Target, a gammaproteobacterial alpha/beta hydrolase family protein: MITNNIKEDIENAAEWFKKNLEILPLDKIAKQEEGVVSYSLWEAEHKSSNLIVLIHGTGAHKKWWYPIAPSLRKNSNVIALDLPGMGDSDHRESYTMSNFGDAITDIIEKEKSNLDVEKILIVGHSLGGHLAGYVSTVKKELIQGLIIIDTFIKPPDYDYEKAGNSGPLRMIKYYPDKLSILNRFRLMPKQECNNNWYLRYIAEHSIKEDAKGWRWKFDDGLFHRIQKLWGFEFSFDCPTLFLYGSESLLIRGEILKHISKTYGDKMHLREIKDAGHHVPLDQPLELIGIINKHMLEVE

Starting binder, an 80-residue minibinder: SSFNFLDDEEREELIDKIIEEIFRLYDKYIYLIAQGDEDDKPEEEKILKEIKKSFEELFEIADDDDYDIVYRLYYSIFAI

Predicted structure:
Amino acid sequence: MITNNIKEDIENAAEWFKKNLEILPLDKIAKQEEGVVSYSLWEAEHKSSNLIVLIHGTGAHKKWWYPIAPSLRKNSNVIALDLPGMGDSDHRESYTMSNFGDAITDIIEKEKSNLDVEKILIVGHSLGGHLAGYVSTVKKELIQGLIIIDTFIKPPDYDYEKAGNSGPLRMIKYYPDKLSILNRFRLMPKQECNNNWYLRYIAEHSIKEDAKGWRWKFDDGLFHRIQKLWGFEFSFDCPTLFLYGSESLLIRGEILKHISKTYGDKMHLREIKDAGHHVPLDQPLELIGIINKHMLEVE
Amino acid sequence: SSFNFLDDEEREELIDKIIEEIFRLYDKYIYLIAQGDEDDKPEEEKILKEIKKSFEELFEIADDDDYDIVYRLYYSIFAI
């Protein structure tokens, strides 16, 4: 899946991808009591009161959005954050719905004031879609639109406790060299990715080196420190798009039927052809168009 | 255990098969809770136990490099 020739993968990248990566964001932080949250800001090409907030999925990072974010700047300022415990954000003793949400809302409130923002769209993939729904519910007056990407929104009667996980505690794993850790990078759910240069880019940014060798950037204790995130009832009071890949192993069958039946009158469902669970990687140009259009149509 | 002599390709194929079964079981579980029939509660609990057993099997065949993959799947489907 990922080749041993990093230069060859980059050279095969589409021109829009390479050009977008040349448009660098401002690197910023938000200091919270529990730790630092890293985020990136692309200012709009010309002054705008629009803000797009991009939220990644479990175990990912803000660099998943870097190839897309520059193409959203025509009409909007753009933020991508590293969620607590992931990317370059500090690792914490626990991760809850509310402390994930506070990281997002604190950054939004800061930049809303800094940039005189009036209209805010949150775009979330997987876990990020779940958190986008949460923030839009607890901060209804703050958020004007949502795009939720391939996120399993649980049924109201979902009872998660009996499905508990008794897996072993994760030990910190160090790899002796960069290639050995990159060869272990996997998309989950598993899928093919025709845009190998996008896959290589996010894999390269998922790792770091310290005195012991190479490791993943996400907190090794992340999965044991996540508090239960279910049981929250989302309102979806703002204009909401729900995007899912036609080849998604997650958003299909009875899950898709449930989402359509329960939430179909509160959101607009749209299938993205030739995409799996990881829609941003599979159909980045279509996603750019959808985000820009939705931003212009809300409020 | 019987999994100790699988090569990497054989182990990944087995992991994929178990994951496919987990998605099948979860699909049935979602159908039942969406119906909201109290008579289905025993079957709902049975399916959750089968899913838990499938994850336990994944952890048994996974090596140290596979644990974050299995945990990520678990949290992508169940916890989030």

The binder's first helix lies against target Pro189, Leu249, Leu250, Phe152, Tyr158 and Ile255. Its second reaches the stretch from Lys162 to Pro168, and its third meets Met188, Phe218 and Phe223. Acidic binder residues pair with target Lys173, Arg184, Arg186 and Lys190.

All structures and binding changes here are computed, with nothing measured at the bench. Each round is compared with the reference, the best design so far.

## Round 1: I33L

The predicted consequence of I33L is preserved binding. Leucine trades isoleucine's contact with target Pro155 for Asp157 and Tyr158, apparently an even exchange between similar side chains. The starting design remains the reference.

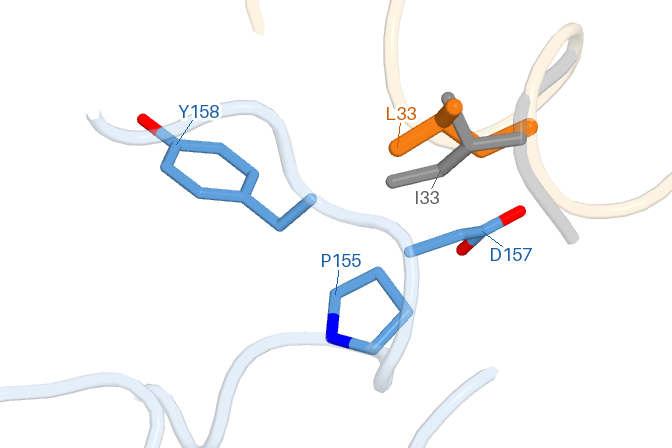
I33L beside target Pro155, Asp157 and Tyr158, with the old side chain gray, the new one orange and target residues blue. Here and below, any dashes link polar atoms that lie close in one sampled model; a bond that most other predictions lack is treated as absent in the text.

## Round 2: Y74Q

The change is Y74Q, and the binder's modelled hold is neither tighter nor looser. Tyrosine hydrogen-bonds to the backbone of target Ala163 and Asn165, whereas glutamine bonds to Tyr160. One polar attachment seems to replace another, and the reference stands.

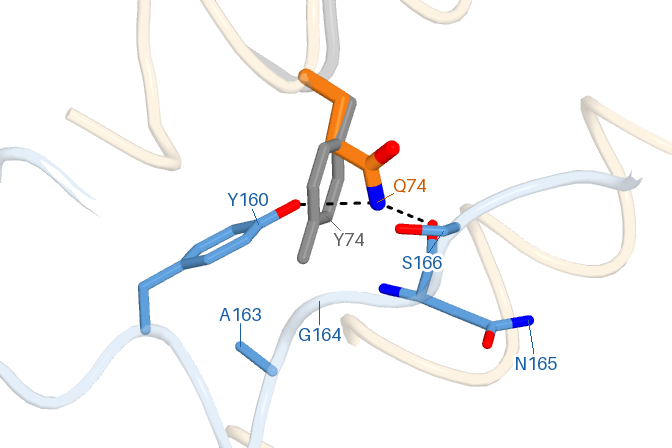
Y74Q with target Tyr160 and Ala163 through Ser166.

## Round 3: Y26L

For Y26L, the model predicts improved binding. Leucine keeps the contacts with target Phe152 and Ile255 but gives up tyrosine's packing and hydrogen bond with Tyr158. A compact, nonpolar side chain may fit this hydrophobic patch more comfortably. Y26L enters the reference.

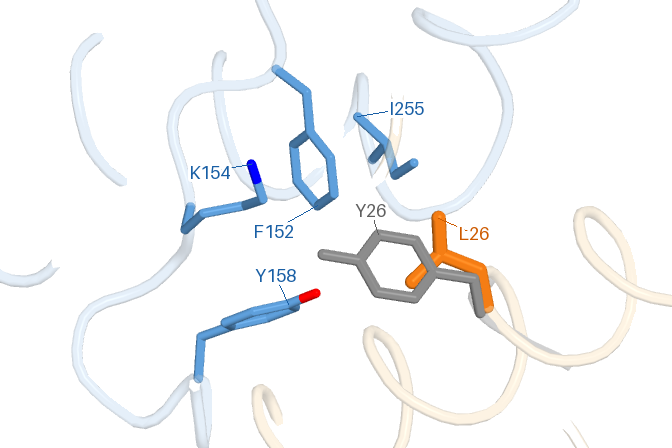
Y26L with target Phe152, Lys154, Tyr158 and Ile255.

## Round 4: Y74K + I77V

Modelling suggests that with Y74K + I77V the binder retains its affinity. Lysine leaves target Gly164 and Asn165 to hydrogen-bond with the Ser166 backbone. Valine still touches target Leu250 and adds a backbone bond to Lys154. Binder position 74 again looks tolerant, but neither substitution is kept.

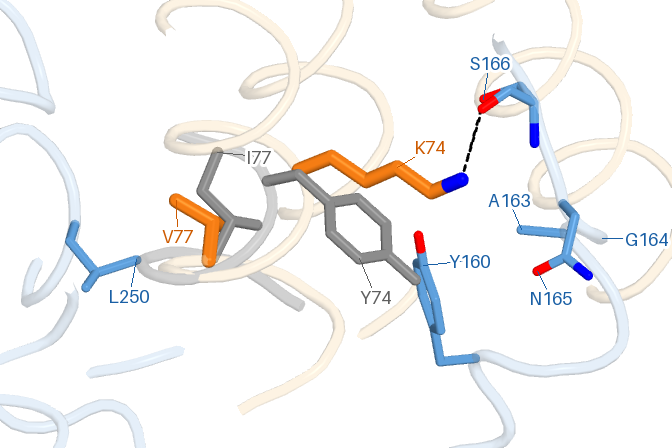
Y74K + I77V with target Tyr160, Ala163 through Ser166, and Leu250.

## Round 5: I33Y + Y71S

The sequence containing I33Y + Y71S is predicted to bind far more loosely. Binder Tyr33 gains target His258 and a hydrogen bond to Asp157 but leaves Tyr158. Binder Ser71 keeps target Phe223 while losing tyrosine's hydrogen bonds to Ser166 and His224. Bulk at 33, lost bonds at 71 or both could be responsible. The pair is dropped.

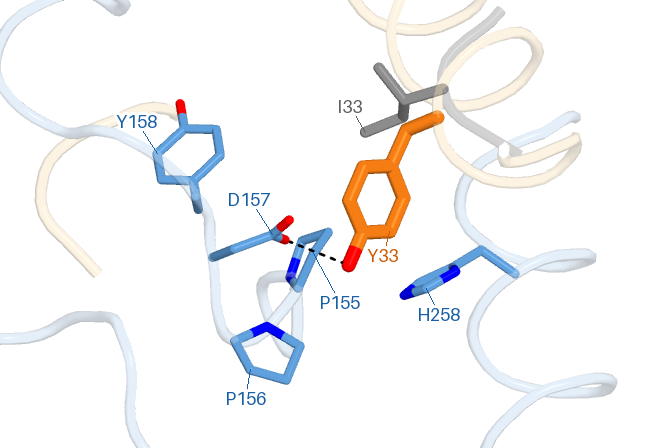
I33Y with target Pro155 through Tyr158, and His258.

## Round 6: I80Q

With I80Q, the modelled complex seems more loosely bound. The binder's terminal isoleucine rests against target His130 and Leu229, with its backbone bonded to Lys154. Glutamine retains only His130, so lost nonpolar contact is a plausible cause. Ile80 stays.

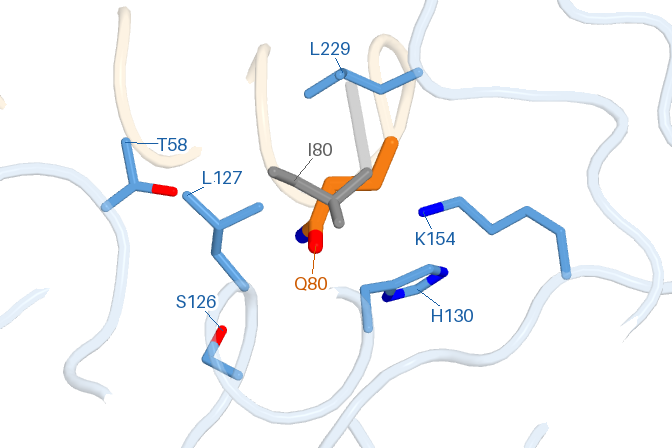
I80Q with target residues including His130, Lys154 and Leu229.

## Round 7: D64R

D64R is predicted to preserve binding. Aspartate only grazes target Arg170 and Lys173, and arginine only grazes Met171. This binder loop position is probably too loosely engaged for charge reversal to matter. The reference is unchanged.

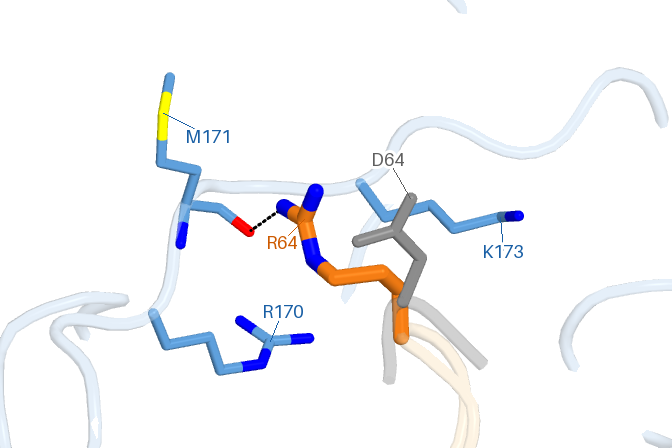
D64R with target Arg170, Met171 and Lys173.

## Round 8: F78L + I80R

The change is F78L + I80R, and the computed hold is about the same. Leucine keeps target Ala163 and adds a backbone bond to Tyr158. Arginine loses isoleucine's contacts but lies against target Trp230. Its long side chain may supply packing that glutamine could not, or F78L may offset a loss. Neither is kept.

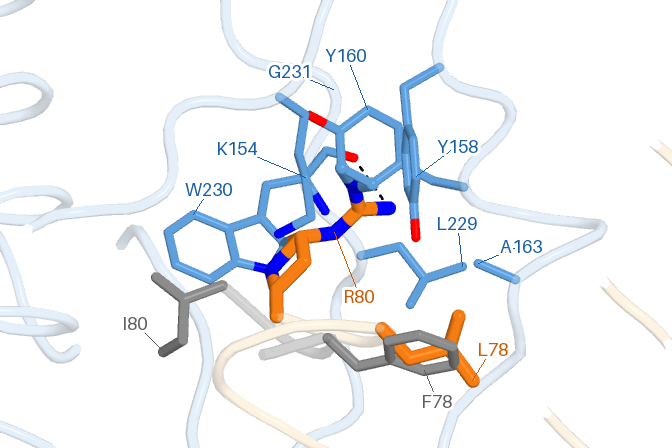
F78L + I80R with target residues including Tyr158, Ala163, Leu229 and Trp230.

## Round 9: D27K

For D27K, the model predicts impaired binding. Despite their like charges, binder Asp27 sits against target Glu254 and hydrogen-bonds to its backbone. Lysine forms no salt bridge there, turning instead to target Ile255 and the Leu249 backbone. The short side chain's bond may matter more than charge matching. Asp27 stays.

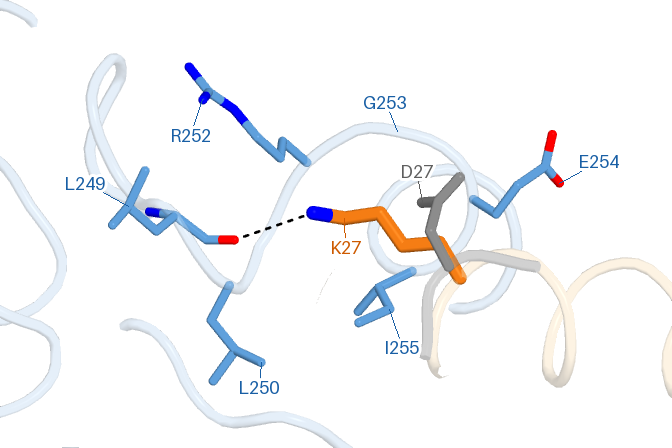
D27K with target Leu249, Leu250 and Arg252 through Ile255.

## Round 10: F23I + E56V

Modelling suggests that with F23I + E56V the binder loses affinity. Phenylalanine spans target Pro189, Leu249 and Leu250, while isoleucine scarcely reaches Leu249. Binder position 56 has no lasting target contact either way, so the lost ring is the likelier cause, though it is not tested alone. Both are discarded.

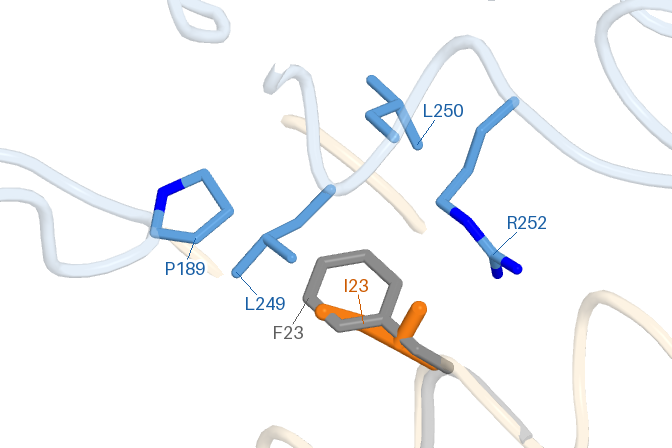
F23I with target Pro189, Leu249, Leu250 and Arg252.

## Round 11: I33N + D68Y + I69F + Y75M

The sequence containing I33N + D68Y + I69F + Y75M is predicted to bind about as tightly. Binder Asn33 hydrogen-bonds to target Asp157 but leaves Tyr158. On the third helix, Tyr68 adds target Gly59, Phe69 adds Arg184, Phe185 and Trp216, and Met75 adds Thr58. The contacts do not explain why this broader interface brings no gain. The reference stands.

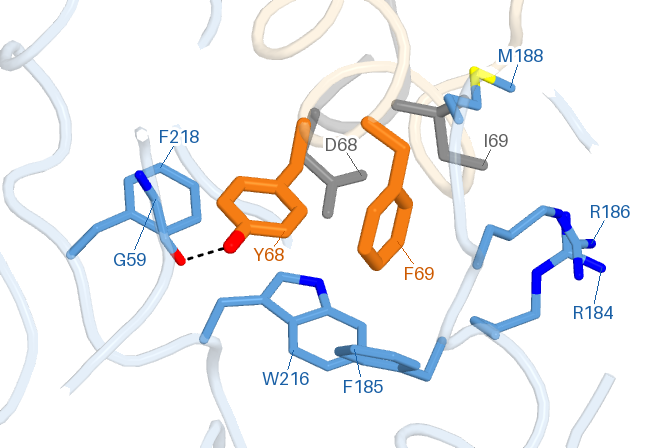
D68Y and I69F with target residues including Gly59, Phe185, Trp216 and Phe218.

## Round 12: F78Y

With F78Y, the modelled complex seems just as tightly bound. Both rings touch target Ala163. The new hydrogen bond to target Tyr158 comes from the binder's backbone, so the added hydroxyl appears to contribute little. Phe78 stays.

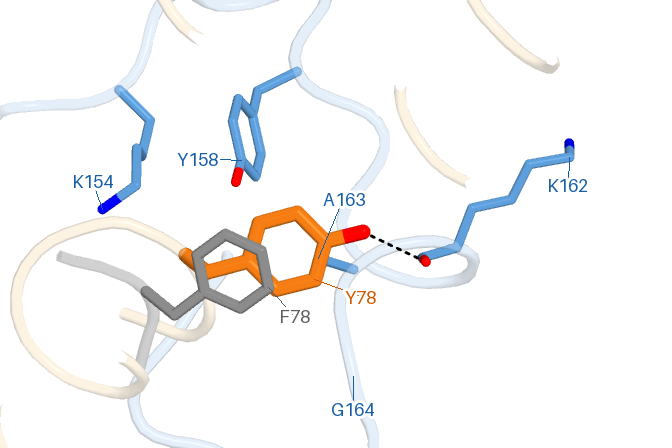
F78Y with target Lys154, Tyr158 and Lys162 through Gly164.

## Round 13: I30V + D63G

The predicted consequence of I30V + D63G is strengthened binding. Valine keeps target Glu254 and Ile255 but withdraws from Phe152, Pro155 and Tyr158. Glycine, like the aspartate before it, just brushes target Arg170. The contacts offer no clear explanation, though reduced crowding or a more flexible loop could help. Both enter the reference.

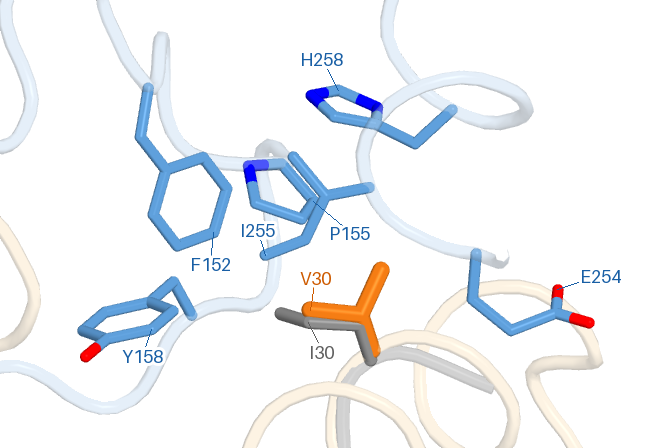
I30V with target residues including Phe152, Pro155, Tyr158, Glu254 and Ile255.

## Round 14: D27S + Y31F + I33L + Y75W

The change is D27S + Y31F + I33L + Y75W, and the computed hold is looser. Binder Phe31 and Leu33 keep their predecessors' contacts. Serine loses the hydrogen bond to target Glu254, echoing D27K. Tryptophan still touches target Phe223 but loses the bond to its backbone and the contact with Ile226. Either substitution could account for the decline, and the set is dropped.

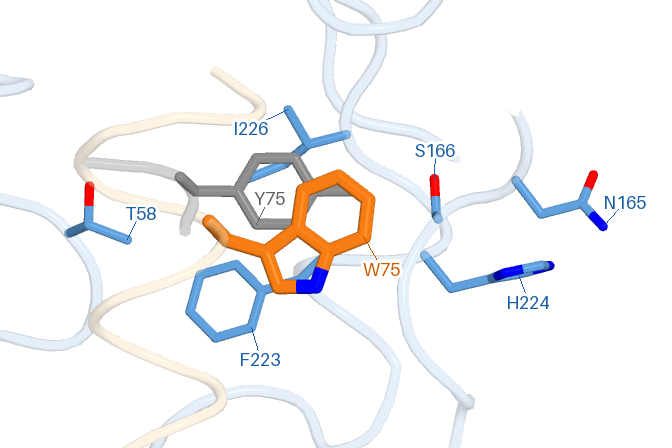
Y75W with target residues including Phe223, His224 and Ile226.

## Round 15: D68F + I69W + Y71S + S76I

For D68F + I69W + Y71S + S76I, the model predicts improved binding. Binder Phe68 keeps target Phe218 and trades Trp216 for Gly59 and Phe223. Binder Trp69 keeps target Arg186 and Met188, adds Phe185 and Trp216, and hydrogen-bonds to the Arg184 backbone. Binder Ile76 settles against target Leu250, which serine hardly reached, and bonds to Lys154 through its backbone. Ser71 gives up target His224, so Y71S, also present in round 5, is tolerable in this combination.

Better nonpolar coverage may explain the gain, but no substitution is isolated, and rings at 68 and 69 brought no net gain in round 11. All four are kept.

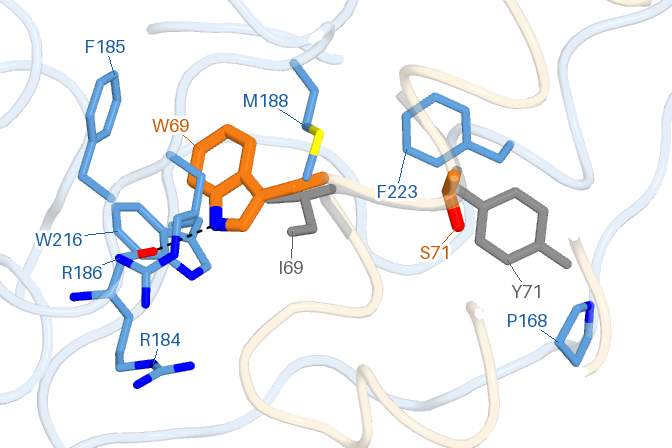
I69W and Y71S with target residues including Arg184, Phe185, Met188, Trp216 and Phe223.

## What the target wants

The best design carries Y26L + I30V + D63G + D68F + I69W + Y71S + S76I and is predicted to bind far better than the start.

Final binder: SSFNFLDDEEREELIDKIIEEIFRLLDKYVYLIAQGDEDDKPEEEKILKEIKKSFEELFEIAGDDDYFWVSRLYYIIFAI

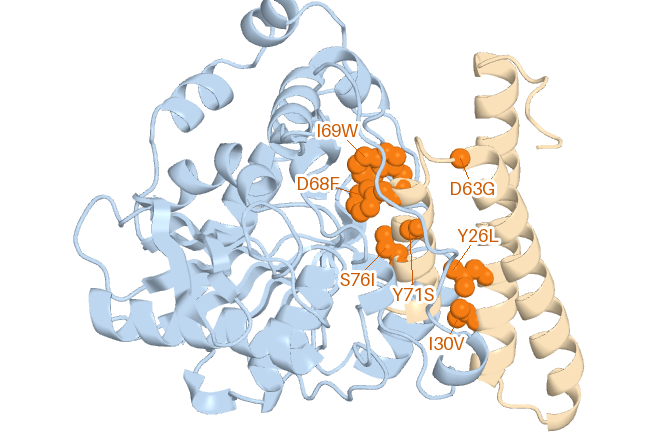
The final complex, with the target pale blue, the binder pale orange and side chains that differ from the start as orange spheres.

On the binder's first helix, the predictions favor leucine at 26 against target Phe152 and Ile255, aspartate at 27 for the Glu254 backbone, and probably phenylalanine at 23 over Pro189, Leu249 and Leu250. Valine at 30 is favored together with glycine at 63.

On the third helix, they favor Phe68, Trp69, Ser71 and Ile76 as a set, covering target Phe185, Met188, Trp216, Phe218, Phe223 and Leu250. Binder Tyr75 and Ile80 supply further packing. Acidic binder residues 12, 16, 65 and 66 face the target's basic side chains, though their contribution is untested.

Binder positions 64, 74 and 78 tolerate the substitutions tried. The predictions argue against lysine at 27, glutamine at 80 and the pairing I33Y + Y71S, and less directly against a smaller side chain at 23 or tryptophan at 75.